# Substitutions in an antibody Fv against a STAS domain protein

The starting design is an antibody Fv that sits against a mostly helical surface of a STAS domain protein from Pirellulaceae. All structures and binding effects here are inferred by computation, not observed.

Starting design: VH: EVQLVQSGAEVKKPGSSVKVSCKASGGSFRQNKFSWVRQAPGQGLEWMGVIVPLVDWTNYAQKFQGRVTITADESTSTAYMELSSLRSEDTAVYYCARRGDGKEGQRNFGYWGQGTLVTVSS VL: NFMLTQPHSVSESPGKTVTISCTRSSGSIDDEDVQWYQQRPGSAPTTVIYDDSKRPSGVPDRFSGSIDSSSNSASLTISGLKTEDEADYYCQSYDSSLRSAVFGGGTKLTVL

Target: MFQCSKQGSVFVLSGNDPLSRDHTLELAGHCDNCFGHGQPKIVFDLRNVPLLDSAGLEFLLDLRDRCLRHGGAVQLAAPNPLCQEILQATELQRDFTIWDDLVSAVGSFSR

The predicted pose of the binder on its target:
Amino acid sequence: MFQCSKQGSVFVLSGNDPLSRDHTLELAGHCDNCFGHGQPKIVFDLRNVPLLDSAGLEFLLDLRDRCLRHGGAVQLAAPNPLCQEILQATELQRDFTIWDDLVSAVGSFSR
Amino acid sequence: EVQLVQSGAEVKKPGSSVKVSCKASGGSFRQNKFSWVRQAPGQGLEWMGVIVPLVDWTNYAQKFQGRVTITADESTSTAYMELSSLRSEDTAVYYCARRGDGKEGQRNFGYWGQGTLVTVSS
Amino acid sequence: NFMLTQPHSVSESPGKTVTISCTRSSGSIDDEDVQWYQQRPGSAPTTVIYDDSKRPSGVPDRFSGSIDSSSNSASLTISGLKTEDEADYYCQSYDSSLRSAVFGGGTKLTVL
């Protein structure tokens, strides 16, 4: 199950299911709520996400592109060791800033 | 000890397909990445694509998009490359390669198969 | 995307030193690490330099790699040339936007 919360102007996506094909429709619904309020500021909290598959990776790239088109950004926080290996092997660490914890990622939107 | 053992040479007609295998041993198969690189006679090395078996993530060079399919079978620790709609210019030695170990760059091809000659002739 | 350009051939006498260049056509050579491979006739390539200047275990220290940011190039230098060094040499880098490996065109080294 995935959920969306707000910390100041930042939307925080989180959940404990795999980021996979079976969950991308649910995630798309939460992400729609992040748009239409100015520049989107999104953190995807991966702390409890056990796995990323190829559909989940494509979803992250699509989300990033959508945020950029609206003048915003998406940050990733706290991936587990397996998800870190997946992001590294697929080279997605080049497309995202990955933070060790949620607080740092949310803080990235303020100086 | 890491070893990559490829399937034997093949002779194919234009318009057909070829599927080359690469059996890996001596390391973690699913947590590595495997590339396919070809070399036409007297020519240089040409990167075709890569697979990350853990997530079945693939990426192909634009030149081969639509003709190449790279797959992996974790149960046999074997990567595959299939090239369709073969032409005479696809005559080449096809290599599989795995990333290097440890802290060395993840873009280093640290281990290579022996190569598979595919000849496309009418 | 970019190309890596190498001289087609180089030659030098045993005991001497040769340098093989690898020039990046666009973007900076500093953006991604450069690897070098040796390929003897009939054999698969093997790594002689990775991460710009590092040698795998078993590669003699007469093989060295370097980067020249001002010429936007990498170099493989082989000192104390031996006849067994006669081979084709390829540089390789990475295009992060395409997530693709890029090889140079290769250099045939002849040891006269």

HC and LC mark the binder's heavy and light chains, each numbered sequentially. In CDR-H2, HC Val52, Leu54, Val55 and Trp57 cover a patch that includes target Ile86, Ala89 and Thr90. Salt bridges join HC Lys33 and Arg107 to target Glu91, HC Arg99 to target Glu85, LC Glu32 to target Arg94, and LC Arg99 to target Asp95.

## Candidate 1

Q: How does HC L54D + HC R107Q compare with the starting design?

A: It is predicted to bind far more weakly, with no reliable pose. HC Leu54 lies against target Leu82 and Ile86, where aspartate would put charge beside hydrocarbon. Glutamine also gives up the HC Arg107 salt bridge to target Glu91. Either could be responsible.

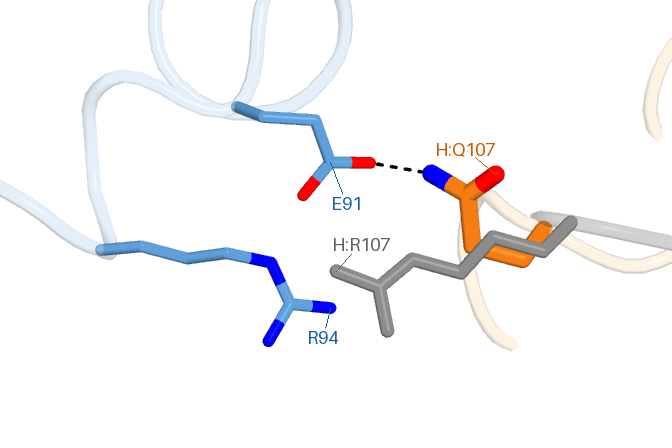
HC R107Q, with the old side chain gray, the new one orange, and target Glu91 and Arg94 blue. In every panel, a dashed line is a polar contact in that particular model; only those that persist from model to model count as bonds in the text.

## Candidate 2

Q: What does LC S96F do in CDR-L3?

A: Predicted binding is reduced. The serine only grazes target Arg94, and the variant's placement is uncertain. The ring may be too bulky, but the contacts do not establish this.

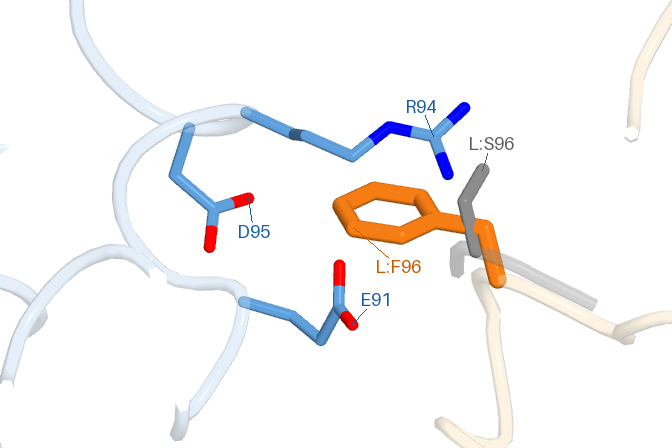
LC S96F with target Glu91, Arg94 and Asp95.

## Candidate 3

Q: How does LC Y94K, in the same loop, fare?

A: Predicted binding is about unchanged, and the substitution is not kept. Lysine rests against target Glu91 as tyrosine does and adds a salt bridge. Losses elsewhere, including LC Arg99 packing against that glutamate, may offset the gain.

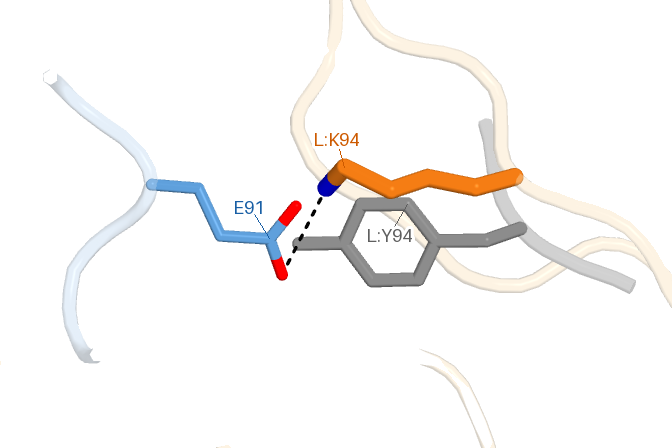
LC Y94K with target Glu91.

## Candidate 4

Q: What follows from HC W57E + HC R107T?

A: The candidate greatly underperforms in silico and finds no convincing pose. It removes the ring lying against target Ser54 and Thr90 and the positive charge paired with target Glu91. Both losses plausibly matter.

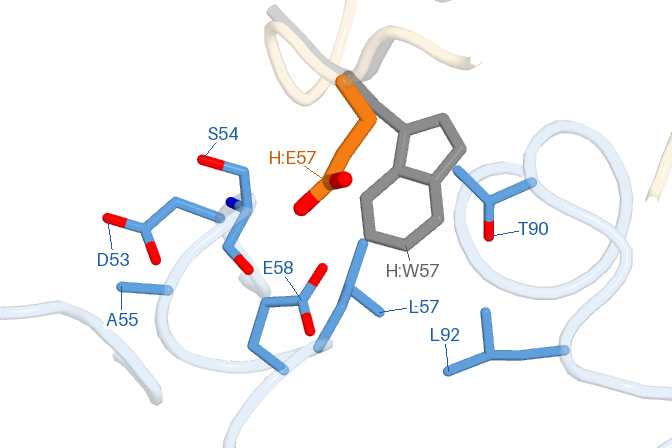
HC W57E laid onto the earlier pose, with target residues including Ser54 and Thr90.

## Candidate 5

Q: What is the effect of HC R99F in CDR-H3?

A: It performs about equally in silico, so the starting design remains the running best. Phenylalanine loses the salt bridge to target Glu85 and makes no lasting contact, while HC Leu54 now packs against that glutamate. The bridge seems dispensable in this pose.

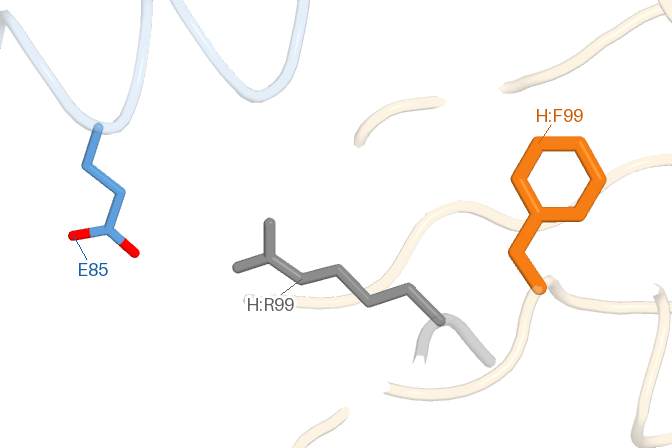
HC R99F with target Glu85.

## Candidate 6

Q: How does HC K33A + HC Q106S, in CDR-H1 and CDR-H3, fare?

A: It is predicted to bind more tightly and becomes the running best. Alanine gives up the lysine's salt bridge to target Glu91. Serine loses the glutamine's packing against target Gln88 and only brushes Glu91 and Arg94.

The binder also shifts. HC Gln31 gains a hydrogen bond to target Glu85, HC Val52 reaches target Thr90, and HC Leu54 trades target Leu82 for Glu85. HC Arg99 now pairs with target Glu91, and LC Arg99 with target Asp65. Smaller side chains may permit a better overall fit, though neither substitution can be credited alone.

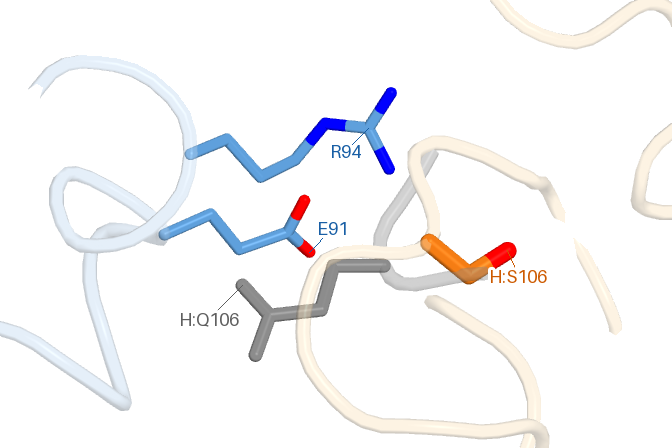
HC Q106S with target Glu91 and Arg94, the old binder laid onto the new pose.

## Candidate 7

Q: What does HC V55W do in CDR-H2?

A: It makes a far poorer predicted binder, with no dependable placement. Valine sits against target Ile86, and the much larger indole probably cannot fit there.

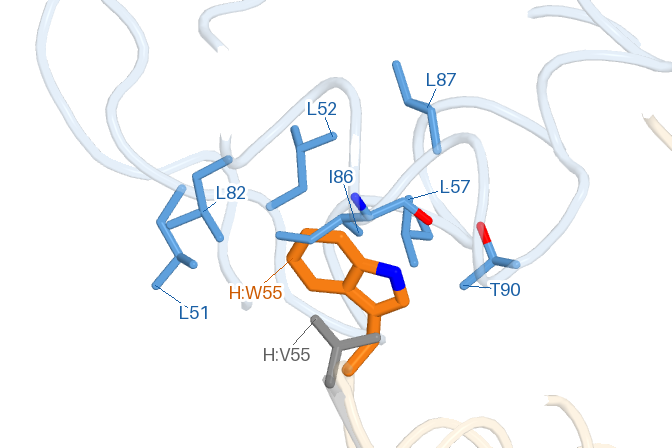
HC V55W laid onto the earlier pose, with target residues including Leu57, Ile86 and Thr90.

## Candidate 8

Q: And the neighboring HC L54N?

A: Predicted binding is greatly reduced, and the pose becomes uncertain. Leucine packs against target Glu85 and Ile86. Asparagine is similar in size but polar, so this result, consistent with the earlier aspartate, suggests a need for hydrophobic surface.

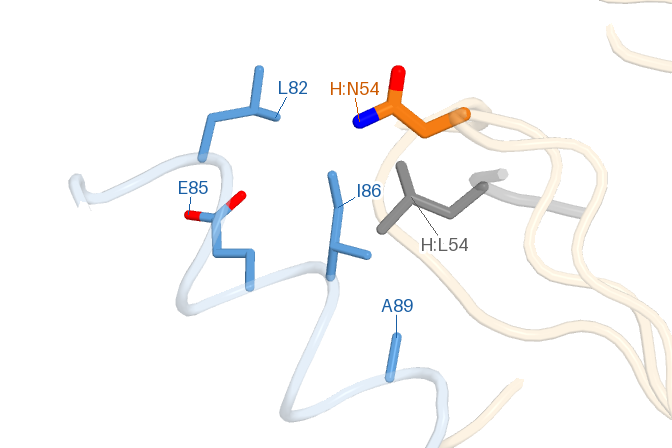
HC L54N with target Leu82, Glu85, Ile86 and Ala89.

## Candidate 9

Q: How does HC W57H + LC D33W compare with the running best?

A: It is predicted to bind far more weakly and cannot be placed reliably. HC Trp57 now spans target Ser54, Leu57, Thr90 and Leu92, probably more than histidine can cover. In CDR-L1, replacing LC Asp33 also removes a salt bridge to target Arg94.

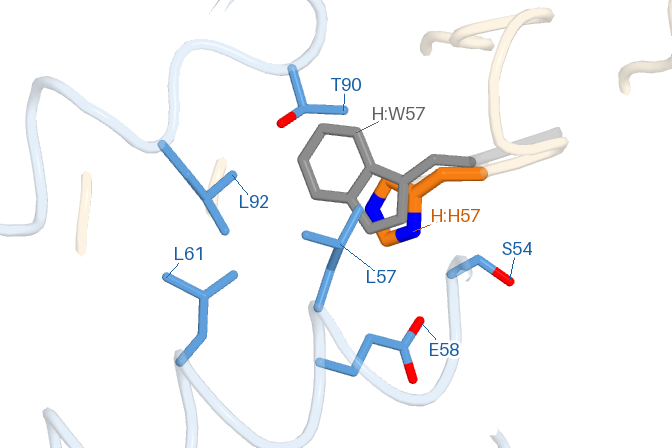
HC W57H laid onto the earlier pose, with target residues including Leu57, Thr90 and Leu92.

## Candidate 10

Q: What comes of HC Q31D + HC S106A?

A: The pair underperforms badly in silico, leaving no clear pose. HC Gln31 hydrogen-bonds to target Glu85, which an aspartate would be expected to repel. HC Ser106 makes only glancing contact with target Glu91 and Arg94, but its loss may contribute.

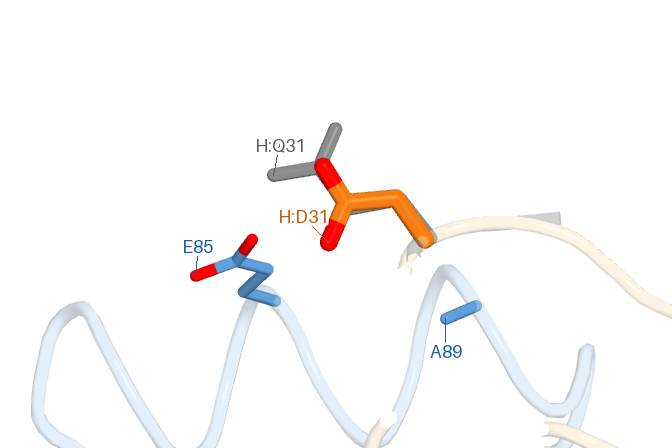
HC Q31D laid onto the earlier pose, with target Glu85 and Ala89.

## Candidate 11

Q: What about HC V52H + LC R99W?

A: This is a much poorer predicted binder, without a trustworthy pose. Histidine may crowd target Ala89 and Thr90, where the valine sits. Tryptophan might mimic the arginine's packing against target Leu61, but cannot replace its salt bridge to target Asp65.

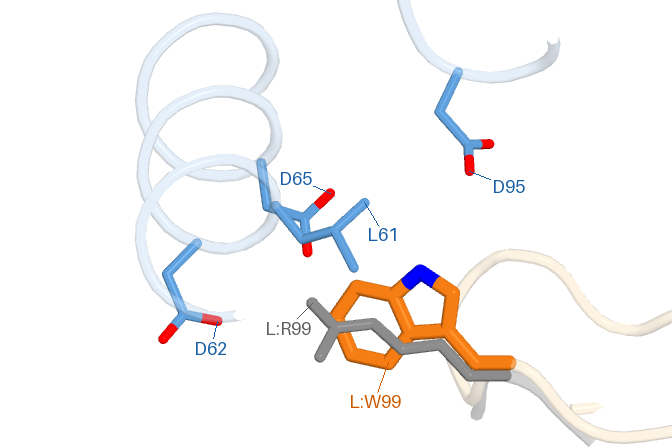
LC R99W laid onto the earlier pose, with target Leu61, Asp62, Asp65 and Asp95.

## Candidate 12

Q: How does HC W57Q + HC G105A fare?

A: Predicted binding is sharply reduced, and no firm pose emerges. Glutamine lacks the broad ring that covers target Leu57, Thr90 and Leu92. HC Gly105 makes a backbone hydrogen bond to target Arg94, which alanine could disturb by restricting the shape of CDR-H3.

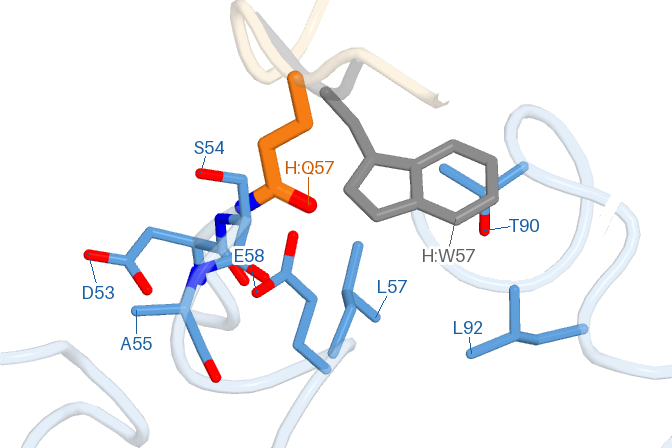
HC W57Q laid onto the earlier pose, with target residues including Ser54, Leu57 and Thr90.

## Candidate 13

Q: What does HC R99V + LC D33E do?

A: The candidate is predicted to bind much more weakly, and its placement is unresolved. HC Arg99 was replaceable before the shift, but now hydrogen-bonds to the target Ala89 backbone and pairs with target Glu91. Valine's side chain can do neither. The LC glutamate keeps its charge, though its extra length may misalign the bridge to target Arg94.

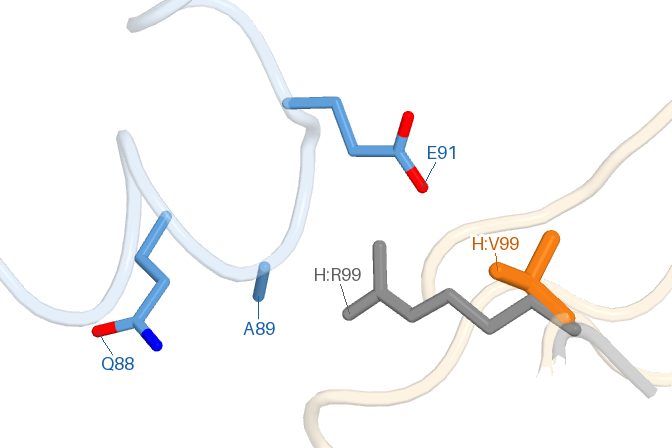
HC R99V laid onto the earlier pose, with target Gln88, Ala89 and Glu91.

## Candidate 14

Q: What is the effect of HC V55L + HC E104T?

A: It underperforms by a wide margin in silico, with no credible pose. Leucine, like tryptophan earlier, may overfill the valine's space beside target Ile86. HC Glu104 hardly reaches target Gln93, but replacing it could still alter CDR-H3.

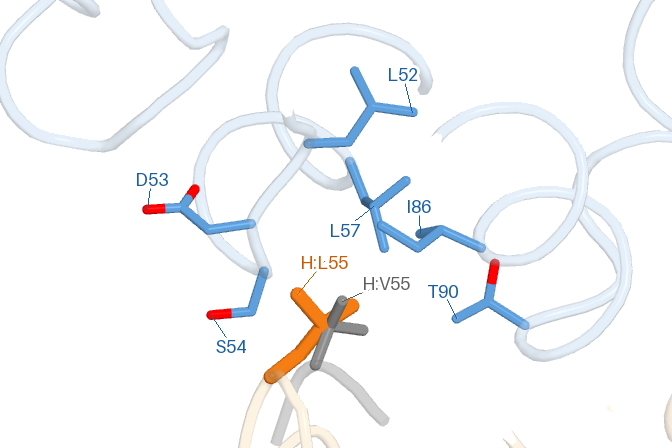
HC V55L with target residues including Leu57, Ile86 and Thr90.

## Candidate 15

Q: How does HC R99K + HC R107A, both in CDR-H3, fare?

A: It is a poorer predicted binder. Lysine keeps the charge yet loses the bridge to target Glu91 and only skims Ala89. Alanine makes a backbone hydrogen bond to target Glu91 but forfeits the HC Arg107 bridges to target Glu91 and Asp95. The pose shifts, and HC Gln31 and Gly105 lose their hydrogen bonds, suggesting that one or both arginines help position the binder.

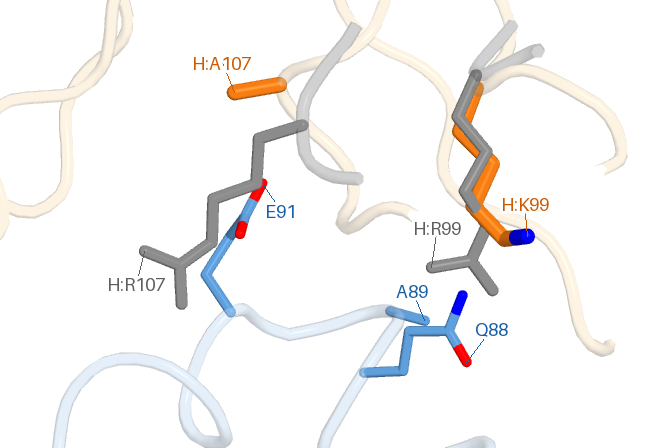
HC R99K + HC R107A with target Gln88, Ala89 and Glu91, the old binder laid onto the new pose.

## Candidate 16

Q: What does HC Q31S do in CDR-H1?

A: Predicted binding is improved, and the substitution joins the running best. Serine keeps the hydrogen bond to target Glu85 without glutamine's packing. A shorter donor may cost less to hold in place, although the contacts alone do not explain the gain.

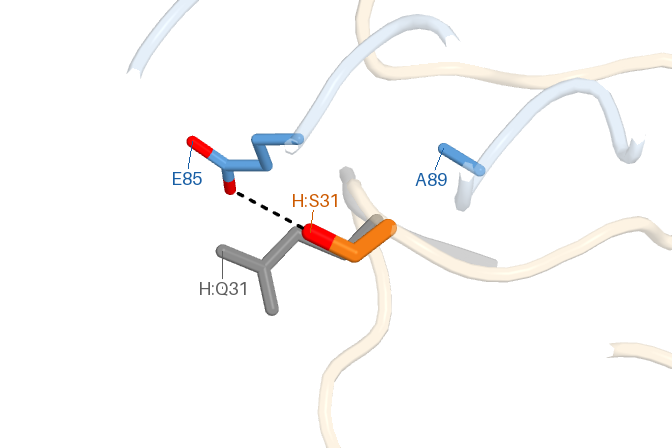
HC Q31S with target Glu85 and Ala89.

## Candidate 17

Q: What follows from LC Y94F + LC S100R in CDR-L3?

A: It outperforms the running best in silico and replaces it. Neither position steadily touches the target before or after. Nearby, LC Arg99 regains a salt bridge to target Asp95, while LC Glu32 comes near that same like-charged aspartate. The benefit may be indirect, perhaps through loop shape, and cannot be assigned to either substitution.

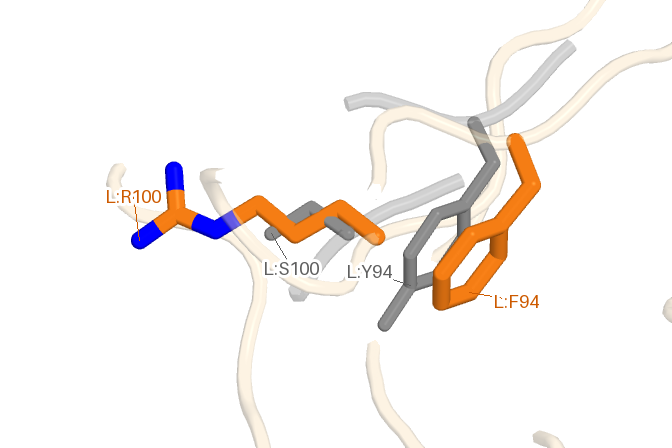
LC Y94F + LC S100R, with no target residue close enough to be drawn.

## What the predictions favor

The overall best is candidate 17, carrying HC Q31S + HC K33A + HC Q106S + LC Y94F + LC S100R. It is predicted to bind far more tightly than the starting design, with moderate confidence in the modelled interface.

Final design: VH: EVQLVQSGAEVKKPGSSVKVSCKASGGSFRSNAFSWVRQAPGQGLEWMGVIVPLVDWTNYAQKFQGRVTITADESTSTAYMELSSLRSEDTAVYYCARRGDGKEGSRNFGYWGQGTLVTVSS VL: NFMLTQPHSVSESPGKTVTISCTRSSGSIDDEDVQWYQQRPGSAPTTVIYDDSKRPSGVPDRFSGSIDSSSNSASLTISGLKTEDEADYYCQSFDSSLRRAVFGGGTKLTVL

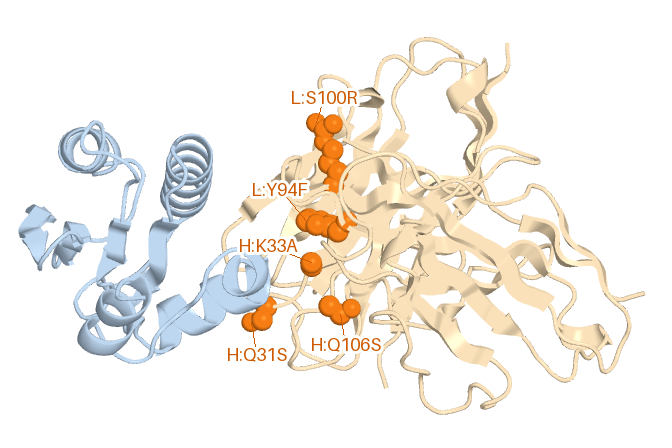
The whole final complex, with the target pale blue, the binder pale orange, and side chains that differ from the start as orange spheres.

The predictions favor a closely fitted hydrophobic CDR-H2. HC Val52 supplies a compact side chain against target Ala89 and Thr90, and HC Leu54 and Val55 meet target Ile86. HC Trp57 spreads its ring across target Leu57, Leu61, Thr90 and Leu92 and hydrogen-bonds to Glu58.

Around that patch they favor complementary polar groups: HC Arg99 and Arg107 for target Glu91, HC Arg107 and LC Arg99 for target Asp95, and LC Glu32, LC Asp33 and the HC Gly105 backbone for target Arg94. A short neutral donor at HC 31 suits target Glu85, and small residues at HC 33 and 106 are favored as a pair.

The clearest things to avoid are polarity at HC 54 and large rings at HC 55 or LC 96. Replacing HC Trp57, removing the CDR-H3 arginines in the final pose, or placing an acid beside target Glu85 also looks unfavorable, though that evidence comes only from paired substitutions.